Designing a minibinder against a phosphopantetheine-binding protein

The binder covers a mostly helical surface of its target, a phosphopantetheine-binding protein, where a patch of hydrophobic side chains lies beside several acidic ones. All structures and effects on binding here are computed rather than measured, with each design judged by how a model scores its interface.

Target sequence: MEDEIRAILNDSGVLGDAAWNIGSDVELRSLGVDSMQVVQILLEIERRLGIEVPDEKLVPETFRTIESIAAVVECVY

Starting binder, 72 residues: MSEVDRKLEELKRDAARAGLRLSESDEEIFRAALSSKDAARPLRRMKRVVEFYGGSNPPASKIIDIAIELLQ

The two are predicted to dock like this:
Amino acid sequence: MEDEIRAILNDSGVLGDAAWNIGSDVELRSLGVDSMQVVQILLEIERRLGIEVPDEKLVPETFRTIESIAAVVECVY
Amino acid sequence: MSEVDRKLEELKRDAARAGLRLSESDEEIFRAALSSKDAARPLRRMKRVVEFYGGSNPPASKIIDIAIELLQ
């Protein structure tokens, strides 16, 4: 799942090529990812994977790192 | 001009009246949300994310509010 999340981060332009080099435990906020970029990531994940992240998972912890996003997505995928 | 394009132009105009500007990527996000059959749903979900991730992020939250009002 992390590779798919990294592909989305790359293709969306949020991290670009850096998406493949960033540690999965690095906080996205520390890389300058802002709130609208998080919205962009969320919507692209849902579109590509054909899922909907439940509202109770729309919390700060979910979007903290690549690892946390992947864990939540695997629970709903 | 499609109805979605018209609503997006209204959003841009109303945001500009409030001193707010949409980036090109933001325009595409709002276009996708406005294309949904029930656009209020994706817009409310976007607002939830903006509020928890951005903390105090009045520009993005306000643009989303304007978009929700256009649906009414």

Binder helix 3 makes most of the starting contacts. Its Arg41 and Arg45 meet the target's acidic Glu46, Glu52 and Asp55, while Met46, Val49, Phe52 and Tyr53 cover hydrophobic residues. Helices 2 and 4 touch target Met36. Each design is made from and compared with the reference, the best design so far, which is initially the starting binder.

1. What do the conservative changes I29V+R48K do? Prediction: The design is about level with the reference by the score, and neither change is kept. In binder helix 2, valine holds isoleucine's contacts with target Met36 and Gln40 despite being a carbon smaller. In helix 3, Lys48 still lies against target Leu58 and adds a hydrogen bond to the Asp55 backbone, with no evident net benefit.

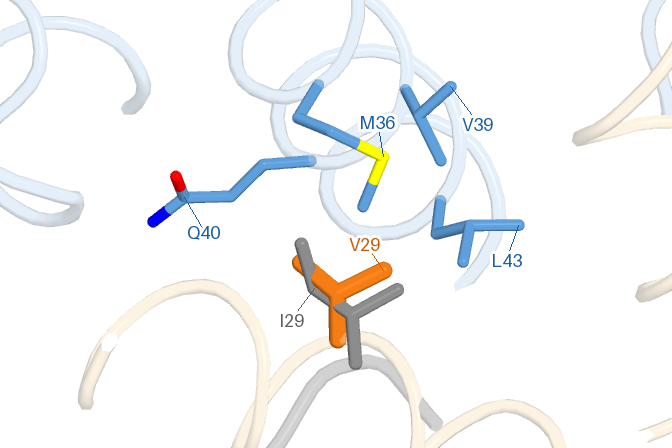
Binder change I29V, with the old side chain gray, the new one orange, and target Met36, Val39, Gln40 and Leu43 blue. In every panel, a dashed line is a polar contact in that particular model; only those that persist from model to model count as bonds in the text.

2. How does I29F+R41E fare? Prediction: It is far inferior by the score, so the reference stays. The model cannot place the binder reliably, leaving no new contacts to read. Phenylalanine may crowd the spot where Ile29 meets target Met36 and Gln40, and glutamate would put like charges together where Arg41 forms a salt bridge with target Glu52. Either could be responsible.

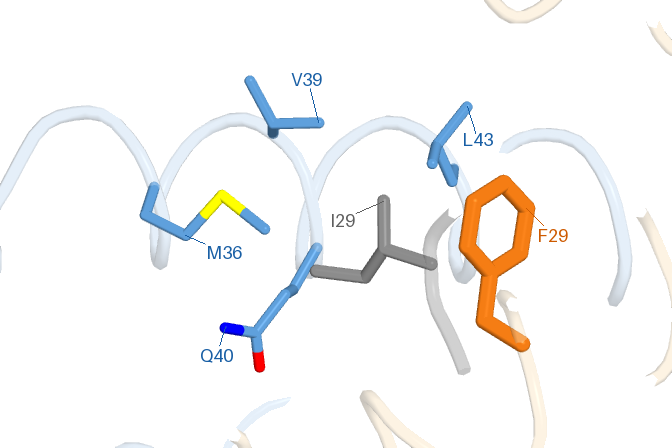
Binder change I29F beside target Met36, Val39, Gln40 and Leu43.

3. What follows from V49I+F52M, both in helix 3? Prediction: The score is about the same, and the reference stands. Ile49 keeps valine's contacts with target Val38 and Val39 and also reaches Leu42. Flexible Met52 covers target Leu58, Val59, Pro60 and Phe63, as phenylalanine does. However, binder Arg45 loses target Glu52 and binder Met46 loses Leu43, perhaps offsetting any gain.

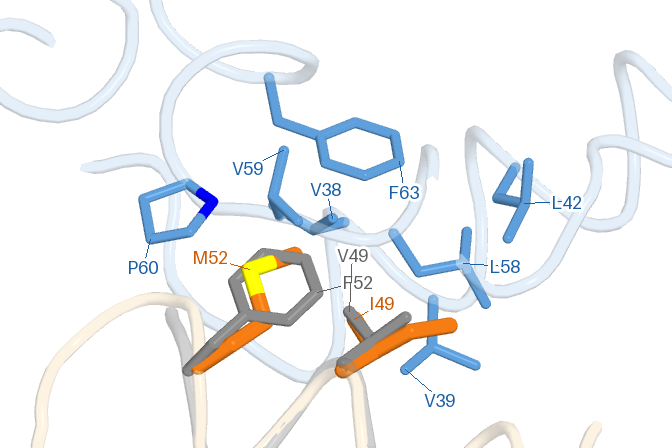
Binder changes V49I+F52M with target Val38, Val39, Leu42, Leu58, Val59, Pro60 and Phe63.

4. What about the neighboring changes F52M+Y53W? Prediction: This design is superior by the score and becomes the reference. Met52 again keeps phenylalanine's partners. Like tyrosine, Trp53 touches target Asp34, Ser35, Val38 and Phe63 and bonds to Arg29 through its own backbone. It also rests against Arg29, and its side-chain hydrogen bond moves from the backbone of Arg29 to that of Val33. The broader ring may fill this site better, although neither change is tested alone.

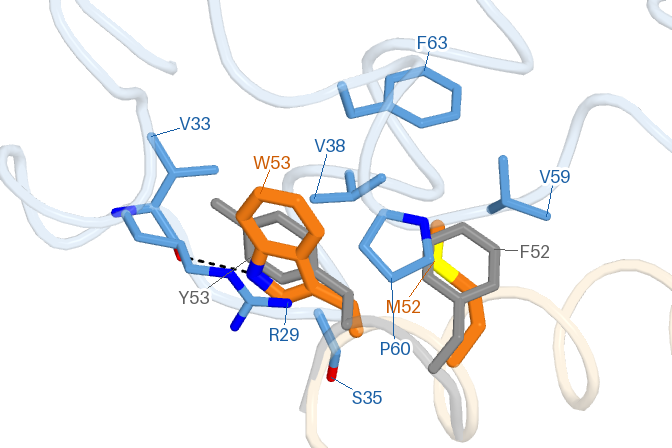
Binder changes F52M+Y53W with target Arg29, Val33, Ser35, Val38, Val59, Pro60 and Phe63.

5. Where does D26L+R41H+W53L stand? Prediction: By the score it is far inferior, and it is dropped. No dependable arrangement of the complex emerges. Leucine lacks the ring of Trp53 and its hydrogen bond to target Val33, while mostly neutral histidine is a poor substitute for Arg41 opposite target Glu52. Binder Asp26, beside target Met36, also loses its charge. These effects cannot be separated.

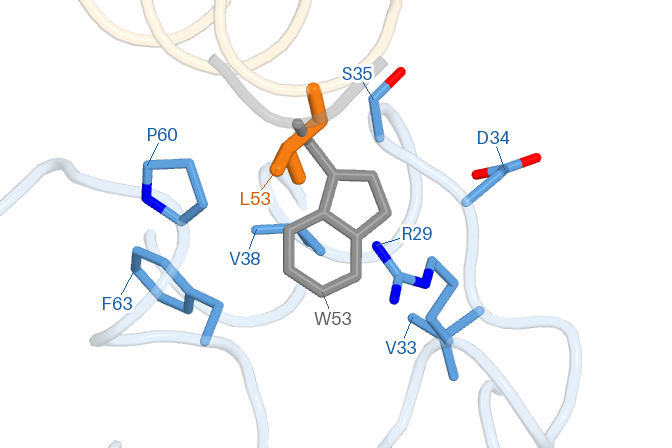
Binder change W53L among target Arg29, Val33, Asp34, Ser35, Val38, Pro60 and Phe63.

6. Does F30L+R41K+N57Q make a difference? Prediction: The design is inferior by the score and is set aside. Lys41 keeps a positive charge but only grazes target Glu52, where arginine forms a salt bridge. In a binder loop, Gln57 loses asparagine's hydrogen bond to target Ser35, and in helix 2, Leu30 gives up a faint contact with target Met36. Similar chemistry need not preserve reach or geometry.

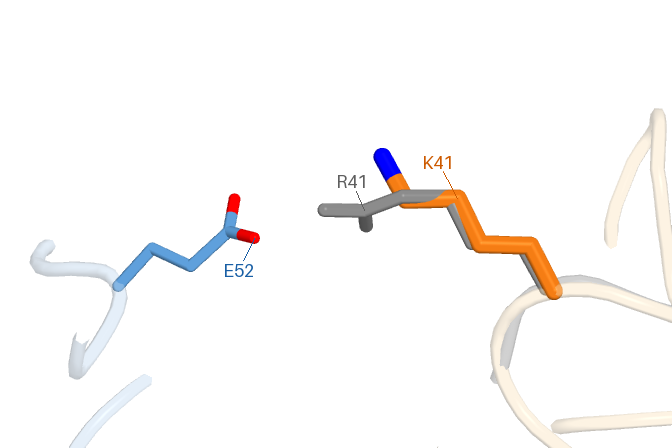
Binder change R41K opposite target Glu52.

7. How does helix 2 respond to S25R+I29V? Prediction: The pair is inferior by the score, and the reference remains. Arg25 lies against target Gln40, which serine only brushes, while Val29 keeps target Met36 but loses Gln40. Since I29V is tolerated in design 1, suspicion falls on the long arginine or the combination, though the reference differs between the two.

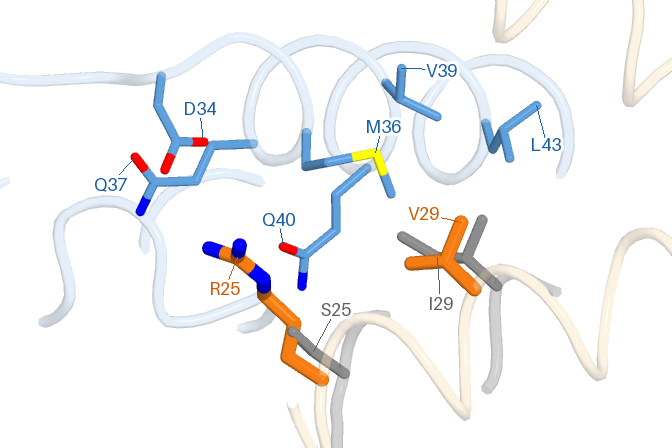
Binder changes S25R+I29V near target Met36, Gln37, Val39 and Gln40.

8. What happens with D26E+F30A, also in helix 2? Prediction: Far inferior by the score, this design is discarded. Glu26 touches target Met36 just as aspartate does, and Ala30 loses only a marginal contact with that residue. The contacts do not explain so large a drop. Removing the phenyl ring might leave a gap in the binder's own packing.

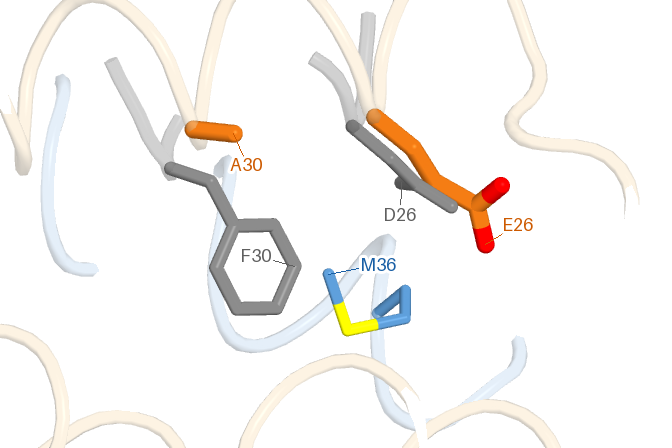
Binder changes D26E+F30A next to target Met36.

9. How does M52V+N57S compare? Prediction: It is inferior by the score, and neither change is retained. Val52 touches target Val59 and Pro60 but loses methionine's contacts with Leu58 and Phe63, suggesting that it is too short to span the patch. Ser57 loses the hydrogen bond to target Ser35. New contacts from binder Arg45, Arg48 and Trp53 apparently do not compensate.

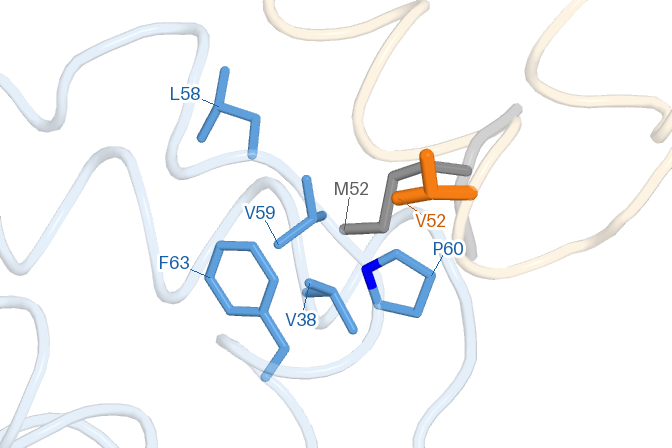
Binder change M52V facing target Val38, Leu58, Val59, Pro60 and Phe63.

10. What is the effect of E24P+N57D? Prediction: The design roughly ties with the reference by the score and is not adopted. Binder position 24, in helix 2, has no lasting target contact before or after. Asp57 loses the hydrogen bond to target Ser35, so that bond looks dispensable. This hints that the other changes account for the losses in designs 6 and 9.

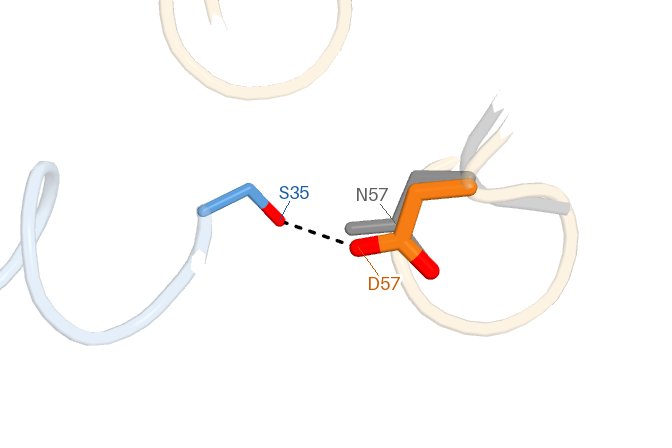
Binder change N57D near target Ser35.

11. What comes of two aromatic changes, M46F+A60Y? Prediction: The result is inferior by the score, leaving the reference in place. Phe46 keeps methionine's contact with target Val39 and adds Leu43. In helix 4, Tyr60 touches target Met36, as alanine does. Binder Arg45 meanwhile loses its packing against target Glu52. One or both rings may be too bulky for the helices to settle well.

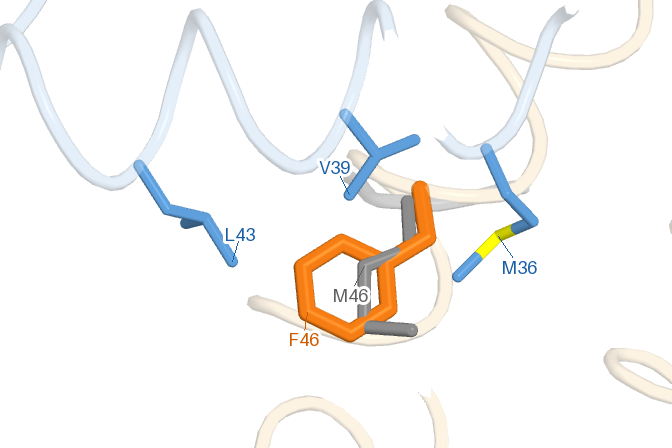
Binder change M46F with target Met36, Val39 and Leu43.

12. How does S25A+A39P+P42L turn out? Prediction: It is superior by the score, and all three changes enter the reference. In helix 3, Leu42 reaches target Leu43, whereas proline has no stable contact. Ala25 loses serine's slight touch on target Gln40, and binder position 39 stays out of the interface. The added hydrophobic contact is a plausible cause, as is moving proline toward the start of the helix, where it is usually better tolerated.

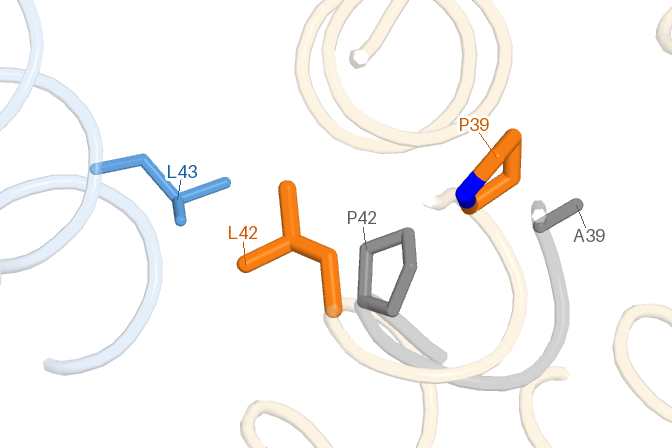
Binder changes A39P+P42L with target Leu43.

13. What do the loop changes S23N+P58T bring? Prediction: The design is superior by the score and takes over as the reference. Neither position holds a steady contact with the target before or after, so the contacts offer no explanation. The loops may influence how the binder's helices are positioned.

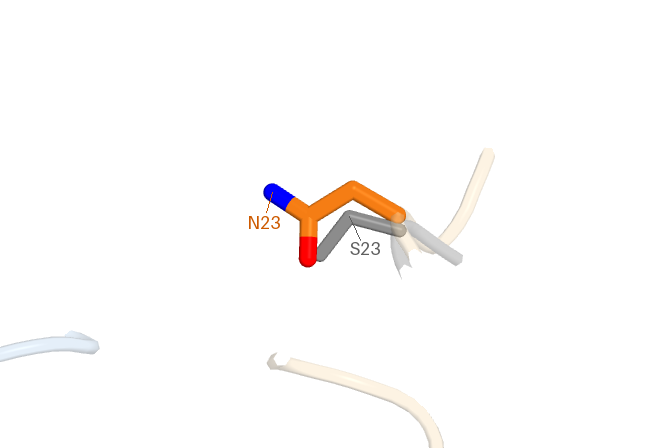
Binder change S23N, with no target residue close enough to be drawn.

14. Does M46I+S56K shift the balance? Prediction: By the score the design is comparable to the reference, which stays. Ile46 takes over methionine's contact with target Val39, and loop position 56 remains uninvolved. Binder Ile29 gains target Val39 while binder Leu42 loses Leu43, which may amount to an even trade of hydrophobic contacts.

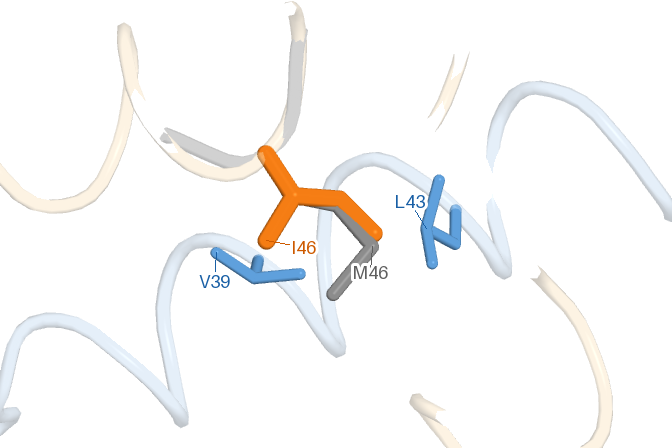
Binder change M46I beside target Val39 and Leu43.

15. Where does I29N+V49F land? Prediction: It proves far inferior by the score and is not kept. Asn29 adds hydrogen bonds to the backbones of target Met36 and Gln40, but brings a polar amide against Val39 and Leu43. Phe49 leaves target Val39 and spreads onto Val59, Pro60 and Phe63, while binder Met52 loses Leu58 and Phe63. Burying the amide may be costly, and the ring may compete with Met52 for space.

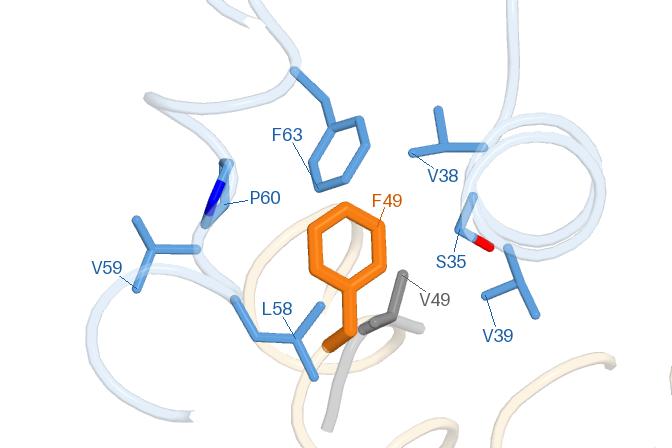
Binder change V49F among target Val38, Val39, Leu58, Val59, Pro60 and Phe63.

16. What results from R41N+W53Y? Prediction: This design is far inferior by the score, and the reference holds. Short, neutral Asn41 loses the salt bridge to target Glu52. Tyr53 preserves the hydrogen bonds to target Arg29 and Val33 but lacks tryptophan's contacts with Pro60 and Phe63. Both the missing charge pair and the smaller ring may contribute.

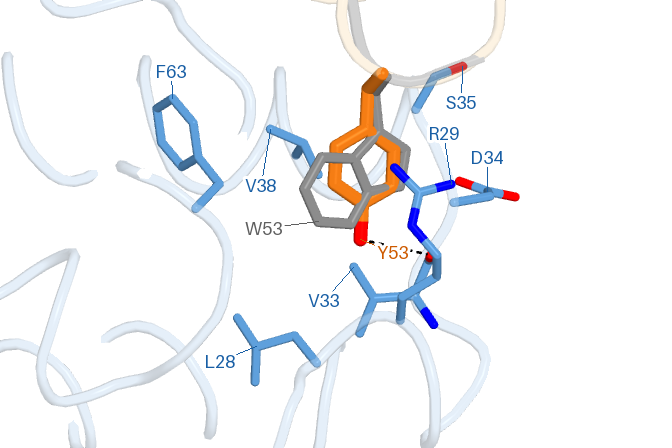
Binder change W53Y with target Leu28, Arg29, Val33, Asp34, Ser35, Val38 and Phe63.

The best overall is design 13, which carries S23N+S25A+A39P+P42L+F52M+Y53W+P58T. It is far superior to the starting binder by the score, and its interface is predicted with confidence.

Final sequence: MSEVDRKLEELKRDAARAGLRLNEADEEIFRAALSSKDPARLLRRMKRVVEMWGGSNTPASKIIDIAIELLQ

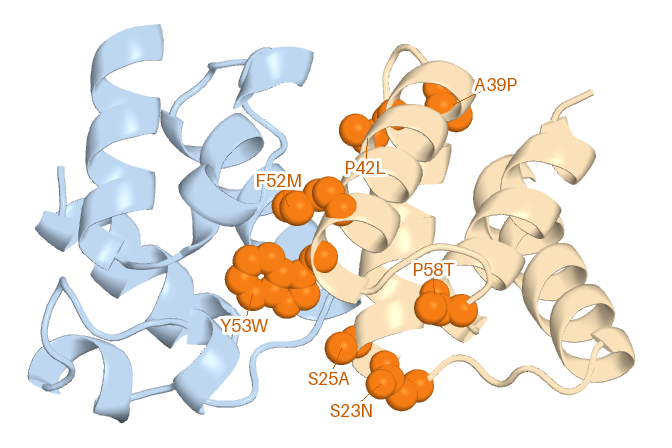
The whole final complex, with the target pale blue, the binder pale orange and the side chains that differ from the start as orange spheres.

For this target, the predictions favor a binder whose helix 3 pairs positive charge with well-fitted hydrophobic side chains. Arginines suit positions 41 and 45, the first bridging to target Glu52 and the second, never varied, to Glu46 and Asp55. Tryptophan is favored at 53, where it spans target Arg29 to Phe63 and bonds to the Val33 backbone. Position 52 suits a long hydrophobic residue such as methionine, able to reach target Leu58 and Phe63. Binder Leu42, Met46 and Val49 cover target Leu43, Val39 and Val38, with isoleucine apparently tolerated at 46 and 49. Around target Met36, the favored binder keeps Asp26, Ile29, Phe30 and a small Ala60.

The predictions disfavor designs that replace Arg41, shrink Phe30, Met52 or Trp53, make position 29 polar, or put aromatic rings at 29, 46, 49 or 60. These cautions are inferences, since each change is tested alongside others. Extra contacts alone do not ensure stronger predicted binding, and loops that make no steady target contact can still matter.